# Minibinder variants against a DUF2730 family protein

The target was a DUF2730 family protein from Gammaproteobacteria.

Target sequence: MGSPNIPLWKFIFDIIQTTFTVGITIYVWILSKHKANASRIAALEDKATEELGQVKNRLTELETRLEHLPNREAIGNIHKRLDRQAETLHKMEGALDGVNDTSKLILEVLLKGDKS

Starting binder sequence: GLEELEETAEEQREAVARVREVAARLARRLAAGDDDEEAQEEILELAIELLSAIIEALRKIEKLIYAIEEVLEEELSSSNN

Predicted starting complex, target first:
């Protein structure tokens, strides 16, 4: 069996080169998508943290003003409503922390490749 | 006034309800235990949606605090007069 002419090596090289090119293209596309999601999550988390801080500060200021007022009966329902909002803010802070932890773990796995 | 307070309170309740719904969907997706790439992408999209819902709810709560302050100042002005 004589050796085939050089076309066999060219055919094998073309298959390898095409496979790398397609693989690299797919990898870059996947990586770009995950980086976009990471950037969106980081920006949204920063914004949520900032706005939560602003709301907490304004809630505290209002509660302080209420404590200096002489009419306790008319203000009591407002205190209950404000306490409810403080509880809601606390739950949102916990959800924000949970999202941050979960998103970091998933993005690290996706960006570094599973089991690599 | 009281009309603005009621309208703002309804907007706040709706925004918080959306946060609860998205959080519940994320929790169910996590509890399903799927860890393939498609499931991980869905979890990240739900996380983005949840963060966006939290931001919107925070803005509605701030608006509600302003409305409460306005009602309180109206009560104090009437009481002082």
């Amino acid at each position: 069996m004589g050796s085939p002419n050089i076309p066999l090596w060219k055919f094998i090289f073309d298959i390898i080169q095409t496979t790398f090119t397609v693989g690299i293209t797919i990898y870059v596309w996947i990586l770009s998508k995950h980086k976009a999601n990471a950037s969106r999550i980081a920006a949204l988390e920063d914004k949520a943290t900032e706005e939560l801080g602003q709301v907490k500060n304004r809630l505290t200021e209002l509660e302080t003003r209420l404590e200096h007022l002489p009419n306790r009966e008319a203000i009591g329902n407002i205190h209950k409503r404000l306490d409810r909002q403080a509880e809601t803010l606390h739950k949102m802070e916990g959800a924000l922390d949970g999202v941050n932890d979960t998103s970091k773990l998933i993005l690290e796995v996706l960006l570094k490749g599973d089991k690599s | 006034g009281l009309e603005e307070l009621e309208e703002t309170a309804e907007e706040q309740r709706e925004a918080v309800a959306r946060v609860r719904e998205v959080a519940a969907r994320l929790a169910r997706r996590l509890a399903a235990g799927d860890d393939d790439e498609e499931a991980q992408e869905e979890i990240l999209e739900l996380a983005i949606e949840l963060l966006s819902a939290i931001i919107e709810a925070l803005r509605k709560i701030e608006k509600l605090i302003y409305a409460i302050e306005e009602v309180l100042e109206e009560e104090l002005s009437s009481s002082n007069n």

All structures and all effects of sequence changes described here were computed, not measured.

## The two ends of binder helix 2

With E69K installed, the design was predicted to be a poorer binder than the starting sequence. Binder E69, late in helix 2, had rested against target L62, between target R58 and R65. The mutant could not be placed reliably, so its contacts were unknown, but a lysine may have been unwelcome near two arginines.

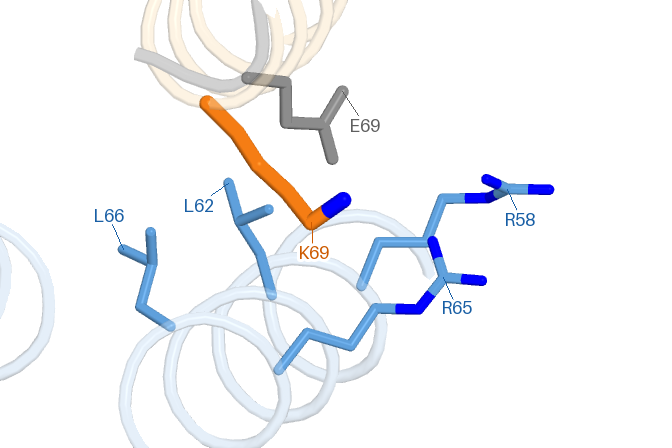
E69K beside target R58, L62, R65 and L66, with the old side chain in gray, the new one in orange and target residues in blue. Throughout, dashed lines are the polar contacts of just the one model drawn; the discussion ignores those that don't recur across predictions.

For E45Q, the computed call was no real difference. Binder E45 had no consistent partner, and the glutamine only grazed target N37. A salt bridge appeared far away, between binder E69 and target R65, without a clear benefit. The charge at position 45 seemed dispensable, and the edit was not kept.

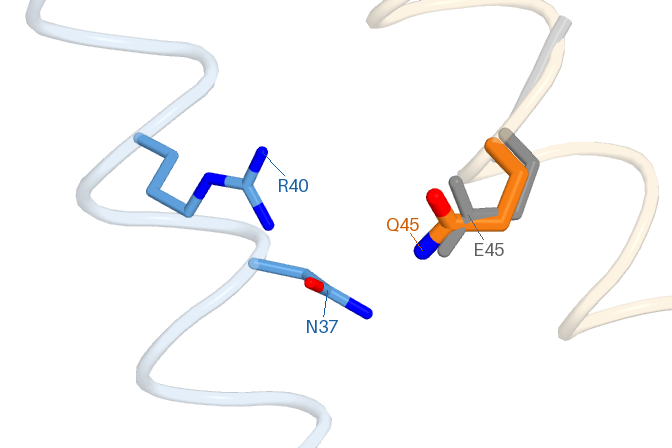
E45Q with target N37 and R40.

What Y66D/E69L did, basically, was leave predicted binding about as it was. Binder Y66 had lain against target R58 and hydrogen-bonded to it, while binder E69 had touched target L62. Aspartate could in principle suit the arginine, and leucine the leucine, but the mutant's placement was too uncertain to explain the result. Neither edit was retained.

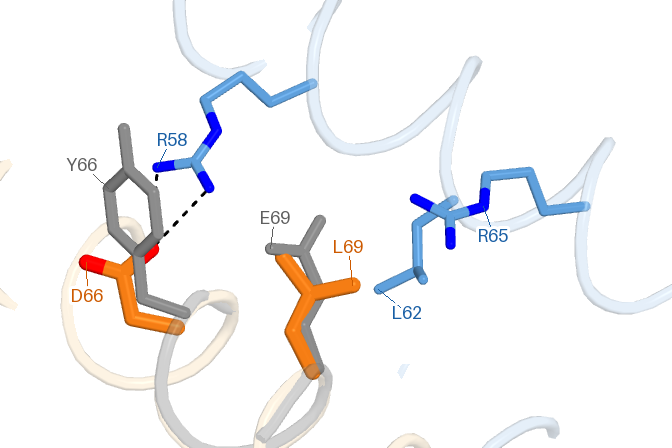
Y66D/E69L with target R58, L62 and R65.

Introducing E41D into the binder kept its expected affinity roughly level. Near the beginning of helix 2, glutamate and aspartate each formed a salt bridge with target K33. That pairing apparently tolerated an acid shorter by one methylene, perhaps because lysine is flexible. The running best kept E41.

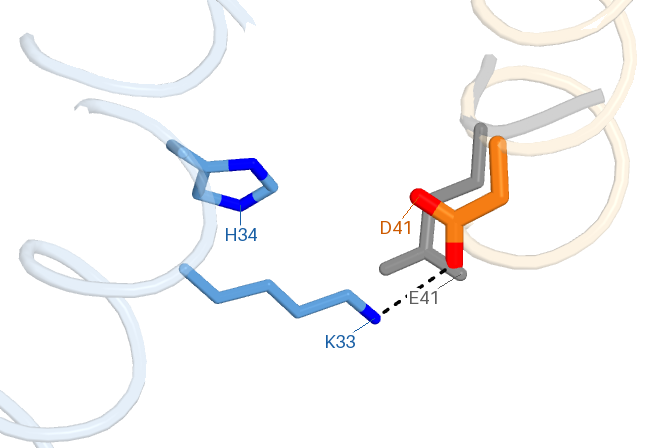
E41D with target K33 and H34.

E69H left the binder's modelled hold on the target looser than that of the running best. No dependable structure showed what replaced the glutamate's contact with target L62. Histidine is mostly neutral, but loss of the acid alone was an incomplete explanation, since leucine had been tolerated here alongside Y66D. That pair may have been helped by supplying another acid nearby.

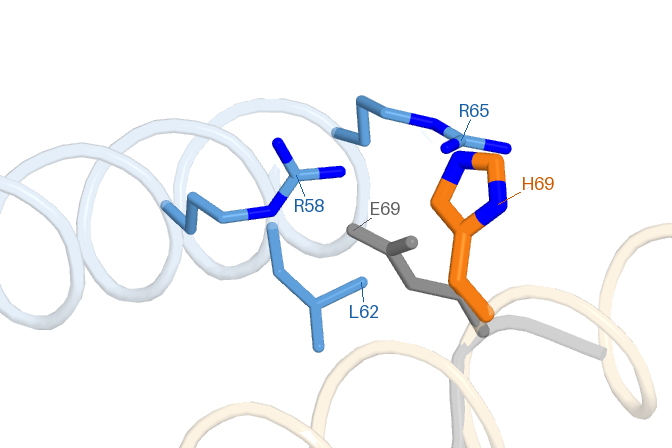
E69H laid onto the earlier design's pose, with target R58, L62 and R65.

With L44A installed, the binder was predicted to be about equivalent. Binder L44 had nestled against target I106 and L107, whereas the alanine touched target N37. Giving up a leucine's nonpolar surface usually carries a cost, and the contacts did not explain why it was tolerated here. The starting sequence remained the running best.

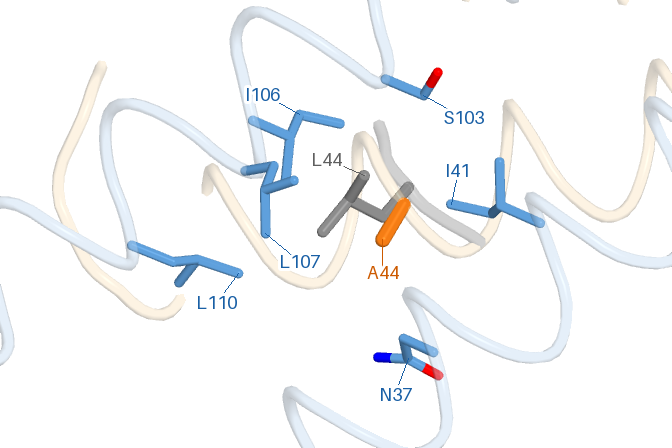
Binder L44A with target N37, I41, S103, I106, L107 and L110.

## The middle of helix 2 and its flanks

For S52E, the computed call was better. Binder S52 had only brushed target L44. The longer glutamate lay against that leucine and formed a salt bridge with target R40, while binder E37 gained a hydrogen bond to target H34. Glutamate probably suited this spot by offering methylenes to the leucine and a negative tip to the arginine. This mutant became the running best.

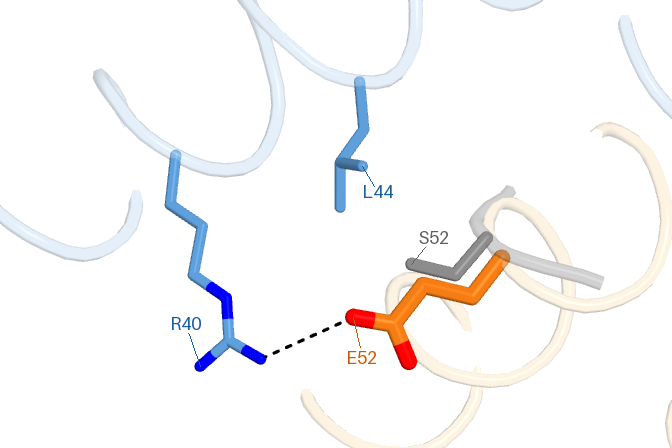
S52E with target R40 and L44.

What L64N did was boost predicted binding by a large margin. Binder L64 had pressed against the polar target Q85, and asparagine turned that contact into a hydrogen bond, plausibly a better match for an amide.

Packing also shifted elsewhere, so the gain may not have been purely local. Binder V19, I54 and I55 picked up target M92, L96 and L44, respectively, while binder V16, Q40 and A57 lost their packing with target T88, I106 and M92. L64N was carried forward with S52E.

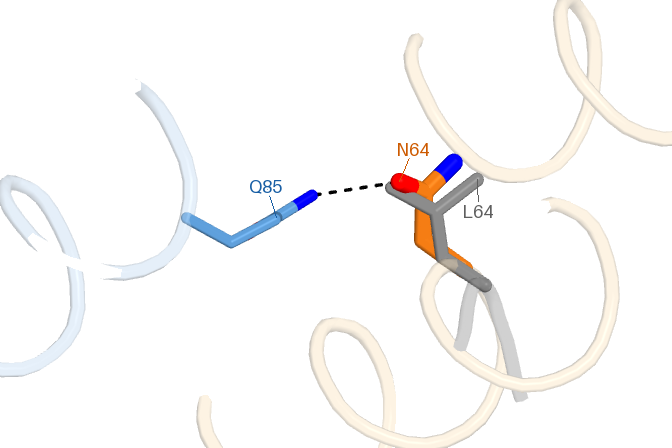
L64N with target Q85.

Introducing Q40N/L50V raised the binder's predicted affinity further. Binder Q40 had touched target L110, and the asparagine met both I106 and L110. At binder position 50, valine preserved leucine's contact with target V99. Elsewhere, binder L44 gained target S103 and binder V16 lost target M92. The shorter side chains may have let the helices settle together, though neither edit could be credited alone. Both joined S52E and L64N in the running best.

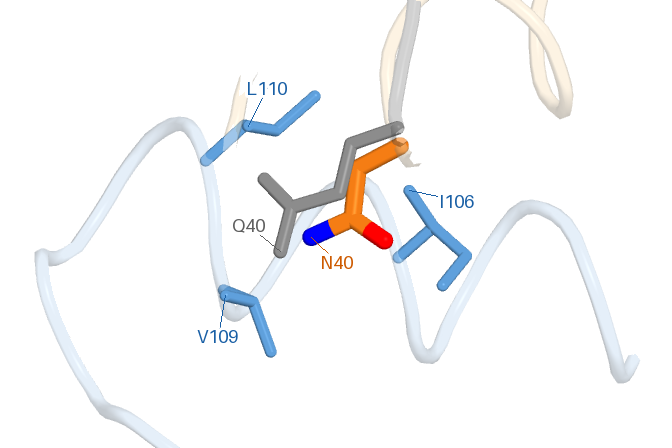
Q40N, from the Q40N/L50V mutant, with target I106, V109 and L110.

I54E left the modelled hold on the target far looser than that of the running best. Binder I54 had sat against target A95 and L96, and the glutamate lay against target M92 and L96 without finding a charged partner. The likely cost was stripping water from a carboxylate in nonpolar surroundings. Isoleucine stayed.

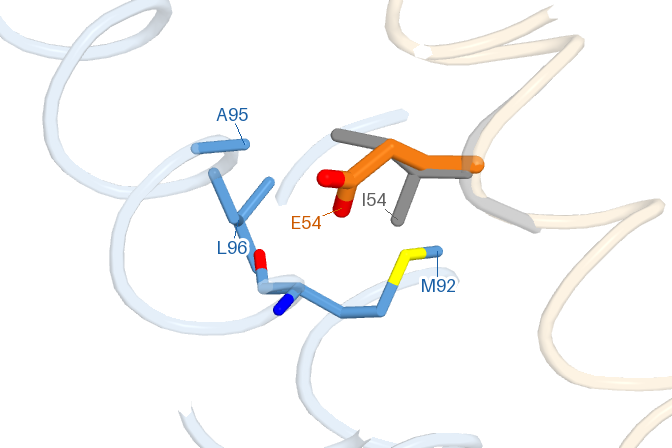
I54E with target M92, A95 and L96.

## Along the helix 2 face and across to helix 1

With A57I/E69I installed, the design was predicted to be a far inferior binder and was set aside. In the running best, binder A57 only skimmed target M92, while binder E69 formed salt bridges with target R58 and R65 and touched L62. The mutant had no trustworthy binding geometry. Crowding at position 57, loss of the salt bridges, or both could have been responsible.

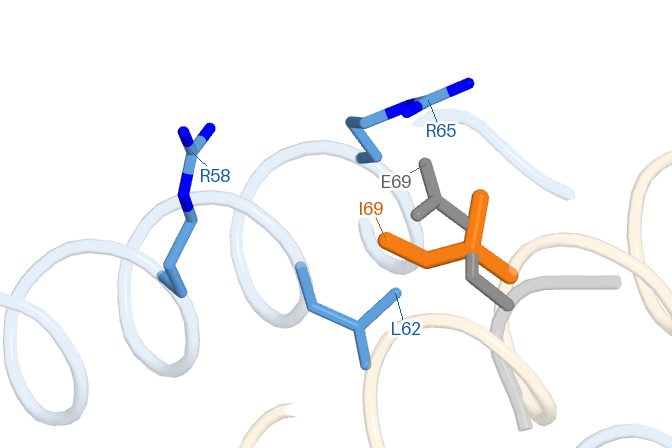
E69I, from the A57I/E69I mutant, with target R58, L62 and R65.

For I48Y, the computed call was far worse. Tyrosine touched the same target residues as binder I48 had, namely R40, I41 and L44. However, binder E52 lost both its salt bridge to target R40 and its packing against target L44, suggesting that the bulky ring disturbed its neighbour one helical turn away. A distant new contact between binder L72 and target L69 did not compensate.

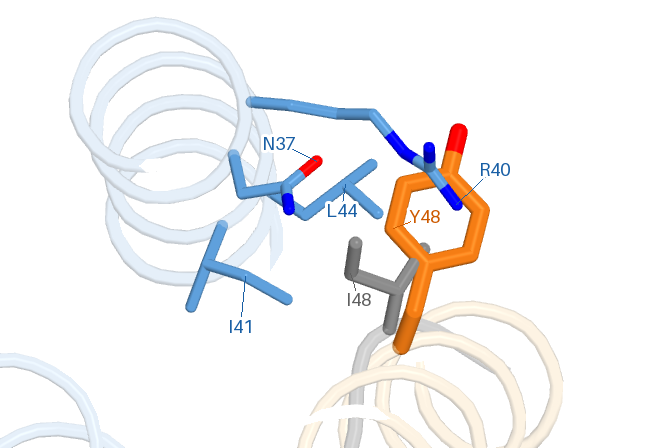
I48Y with target N37, R40, I41 and L44.

What N40E did was reduce predicted binding. Both side chains lay against target I106 and L110, and binder L51 even gained a contact with target I41, so lost packing did not explain the decline. These nonpolar partners may have accepted a neutral amide, as in asparagine or the earlier glutamine, more readily than a charge. N40 was retained.

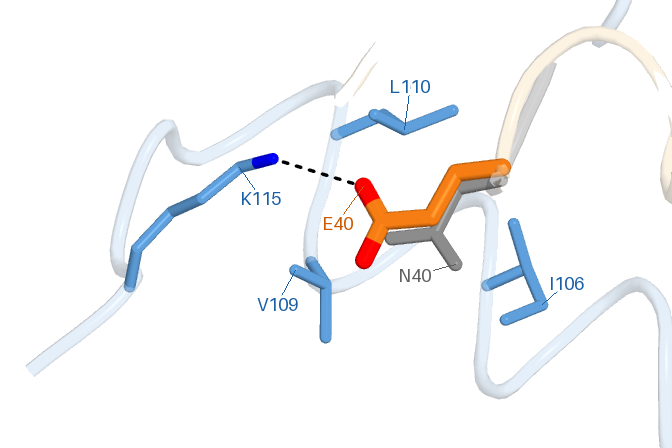
N40E with target I106, V109, L110 and K115.

Introducing L58Y lowered the expected affinity sharply. Binder L58 had fitted among target A48, E51, L52 and M92. Tyrosine kept those partners, reached target L89 and hydrogen-bonded to the backbone of target M92. Binder I54 also gained target M92, but binder E62 came close to the like-charged target E51, and binder L44 lost target S103. Making room for the ring probably cost more than the added contacts returned.

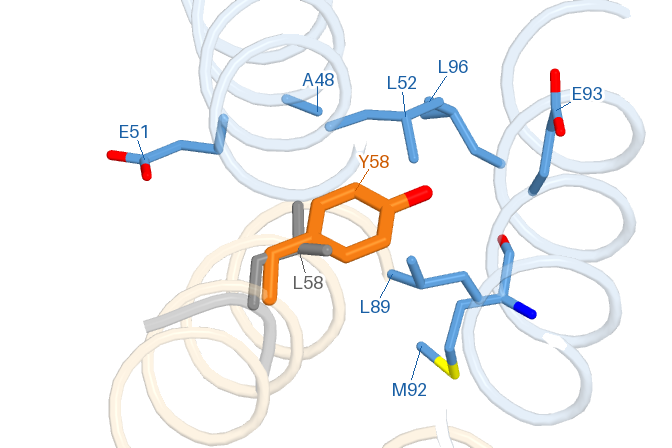
L58Y with target A48, E51, L52, L89, M92, E93 and L96.

A32D left the binder's computed hold on the target much as it was. Position 32 lay in binder helix 1, where neither alanine nor aspartate made lasting contact with the target. The added charge presumably stayed in solvent, and the edit was not carried forward.

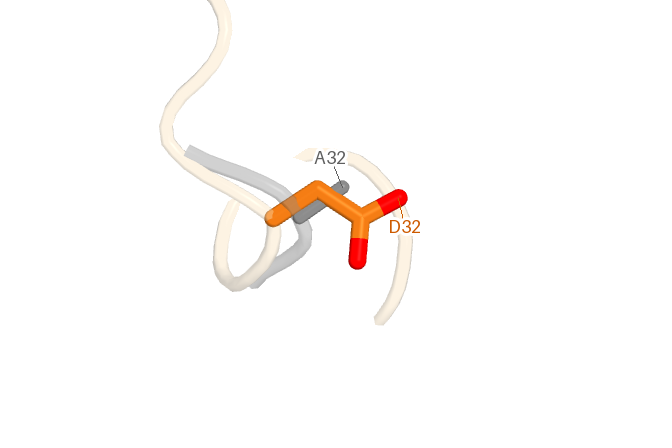
A32D, with no target residue close enough to be drawn.

## The nonpolar stripe and the tip of helix 2

With I48S/I55Y installed, the binder was predicted to be much weaker than the running best. Serine at position 48 traded packing against target R40, I41 and L44 for a hydrogen bond to R40. Tyrosine at position 55 touched target K47 and E51, where isoleucine had covered target L44, K47 and A48.

Binder N64 also lost its hydrogen bond to target Q85, and binder E62 approached the like-charged target E51. On the other hand, binder R59 moved away from the like-charged target K47, and binder L72 gained target L69. Lost nonpolar packing around target L44 was a plausible cause, but the two edits could not be separated.

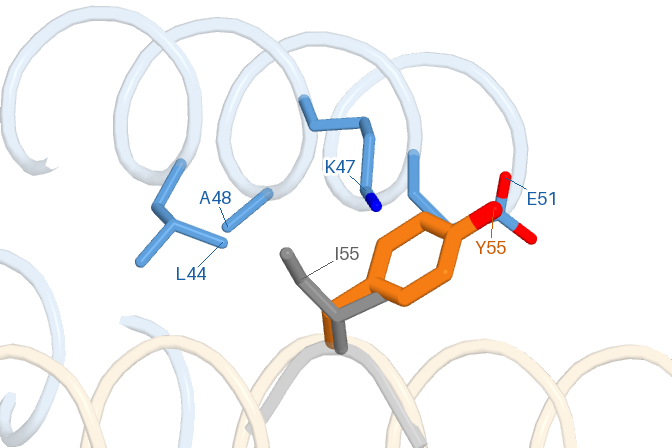
I55Y, from the I48S/I55Y mutant, with target L44, K47, A48 and E51.

For L58A/S79R, the computed call was far worse. Alanine at position 58 still touched target E51 and L52 but no longer reached A48 or M92. At the helix tip, binder S79 had hydrogen-bonded to target R72, whereas the arginine merely grazed target A74. Binder I54, I61 and I68 gained target L52, V55 and I78, respectively. An underfilled pocket, a positive charge near target R72, or both may have outweighed those gains.

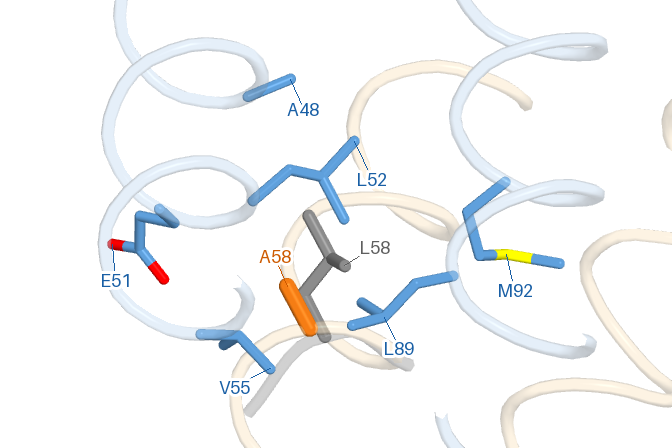
L58A, from the L58A/S79R mutant, with target A48, E51, L52, V55, L89 and M92.

What I48R did was cut predicted binding severely. Of the isoleucine's packing against target R40, I41 and L44, arginine kept only L44, and it brought a positive charge close to R40. The salt bridge from binder E52 to target R40 disappeared, as did the hydrogen bond from binder N64 to target Q85. Repulsion probably compounded a poor fit at a site that seemed to prefer a medium-sized aliphatic side chain.

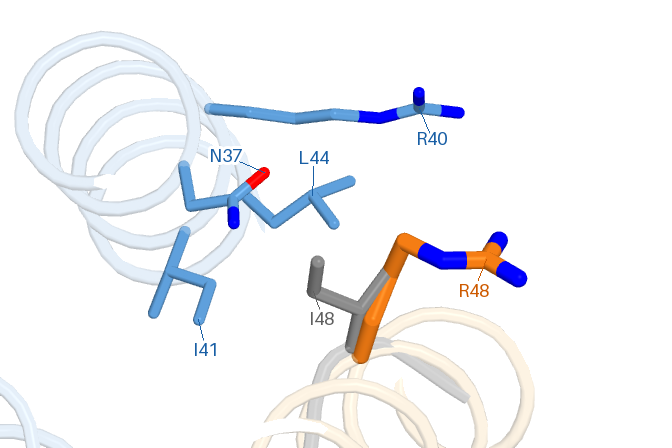
I48R with target N37, R40, I41 and L44.

Introducing I61F/S79D lowered the binder's modelled affinity. Binder I61 had touched target T88 and L89, and phenylalanine added target V55 and Q85. Aspartate at position 79 replaced serine's hydrogen bond to target R72 with a salt bridge. Binder V16 and I54 gained target T88 and M92, respectively, while binder E62 lost target V55. These mostly favorable-looking contacts did not explain the decline, which could not be assigned to either edit. Neither was kept.

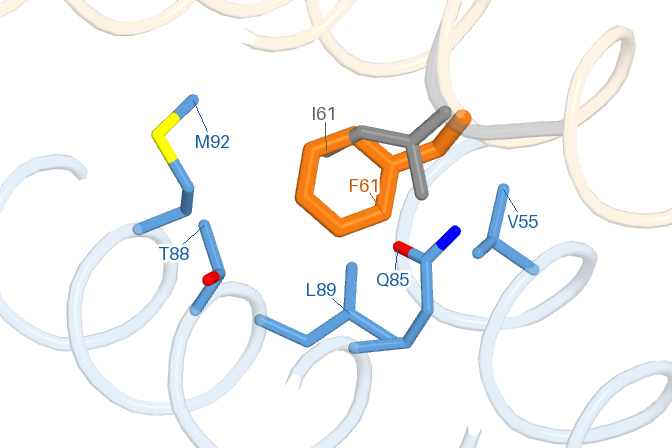
I61F, from the I61F/S79D mutant, with target V55, Q85, T88, L89 and M92.

## The whole interface

The best design overall carried Q40N/L50V/S52E/L64N. It was predicted to bind far better than the starting sequence, and its interface was modelled with confidence.

Final binder sequence: GLEELEETAEEQREAVARVREVAARLARRLAAGDDDEEANEEILELAIEVLEAIIEALRKIEKNIYAIEEVLEEELSSSNN

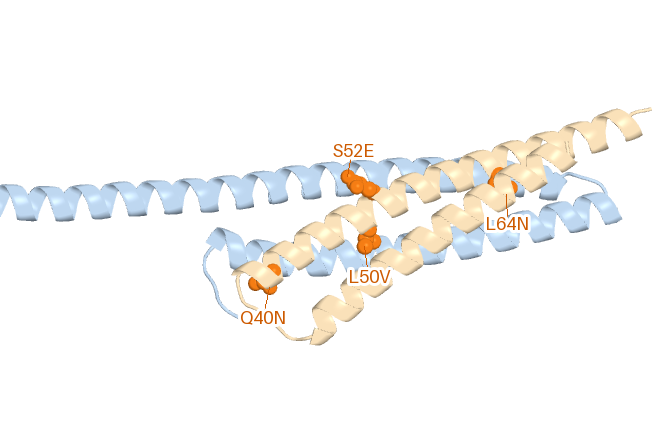
The final complex, with the target in pale blue, the binder in pale orange and side chains that differ from the start as orange spheres.

The predictions favored a long binder helix presenting a stripe of medium-sized aliphatic side chains to the target's helices. The clearest cases were binder I48 against target R40, I41 and L44, binder I54 against target A95 and L96, and binder L58 among target A48, L52 and M92. Binder I55 and I61 belonged to the same stripe, although they were changed only in paired edits.

Beside that stripe, the predictions favored polar residues matched to specific partners: asparagine at binder position 64 for target Q85, glutamate at 52 for target R40, and glutamate at 69 for target R58 and R65. The shorter binder pair N40 and V50 was preferred along target V99, I106 and L110. Binder positions 32, 41, 44 and 45 each tolerated the one substitution tried.

The predictions disfavored tyrosine at binder positions 48 and 58, arginine at 48, glutamate at 40 and 54, and lysine or histidine at 69. Larger side chains could add contacts and still fare worse, so the favored design filled the nonpolar sites without crowding them and placed its added charge where the target offered an opposite one.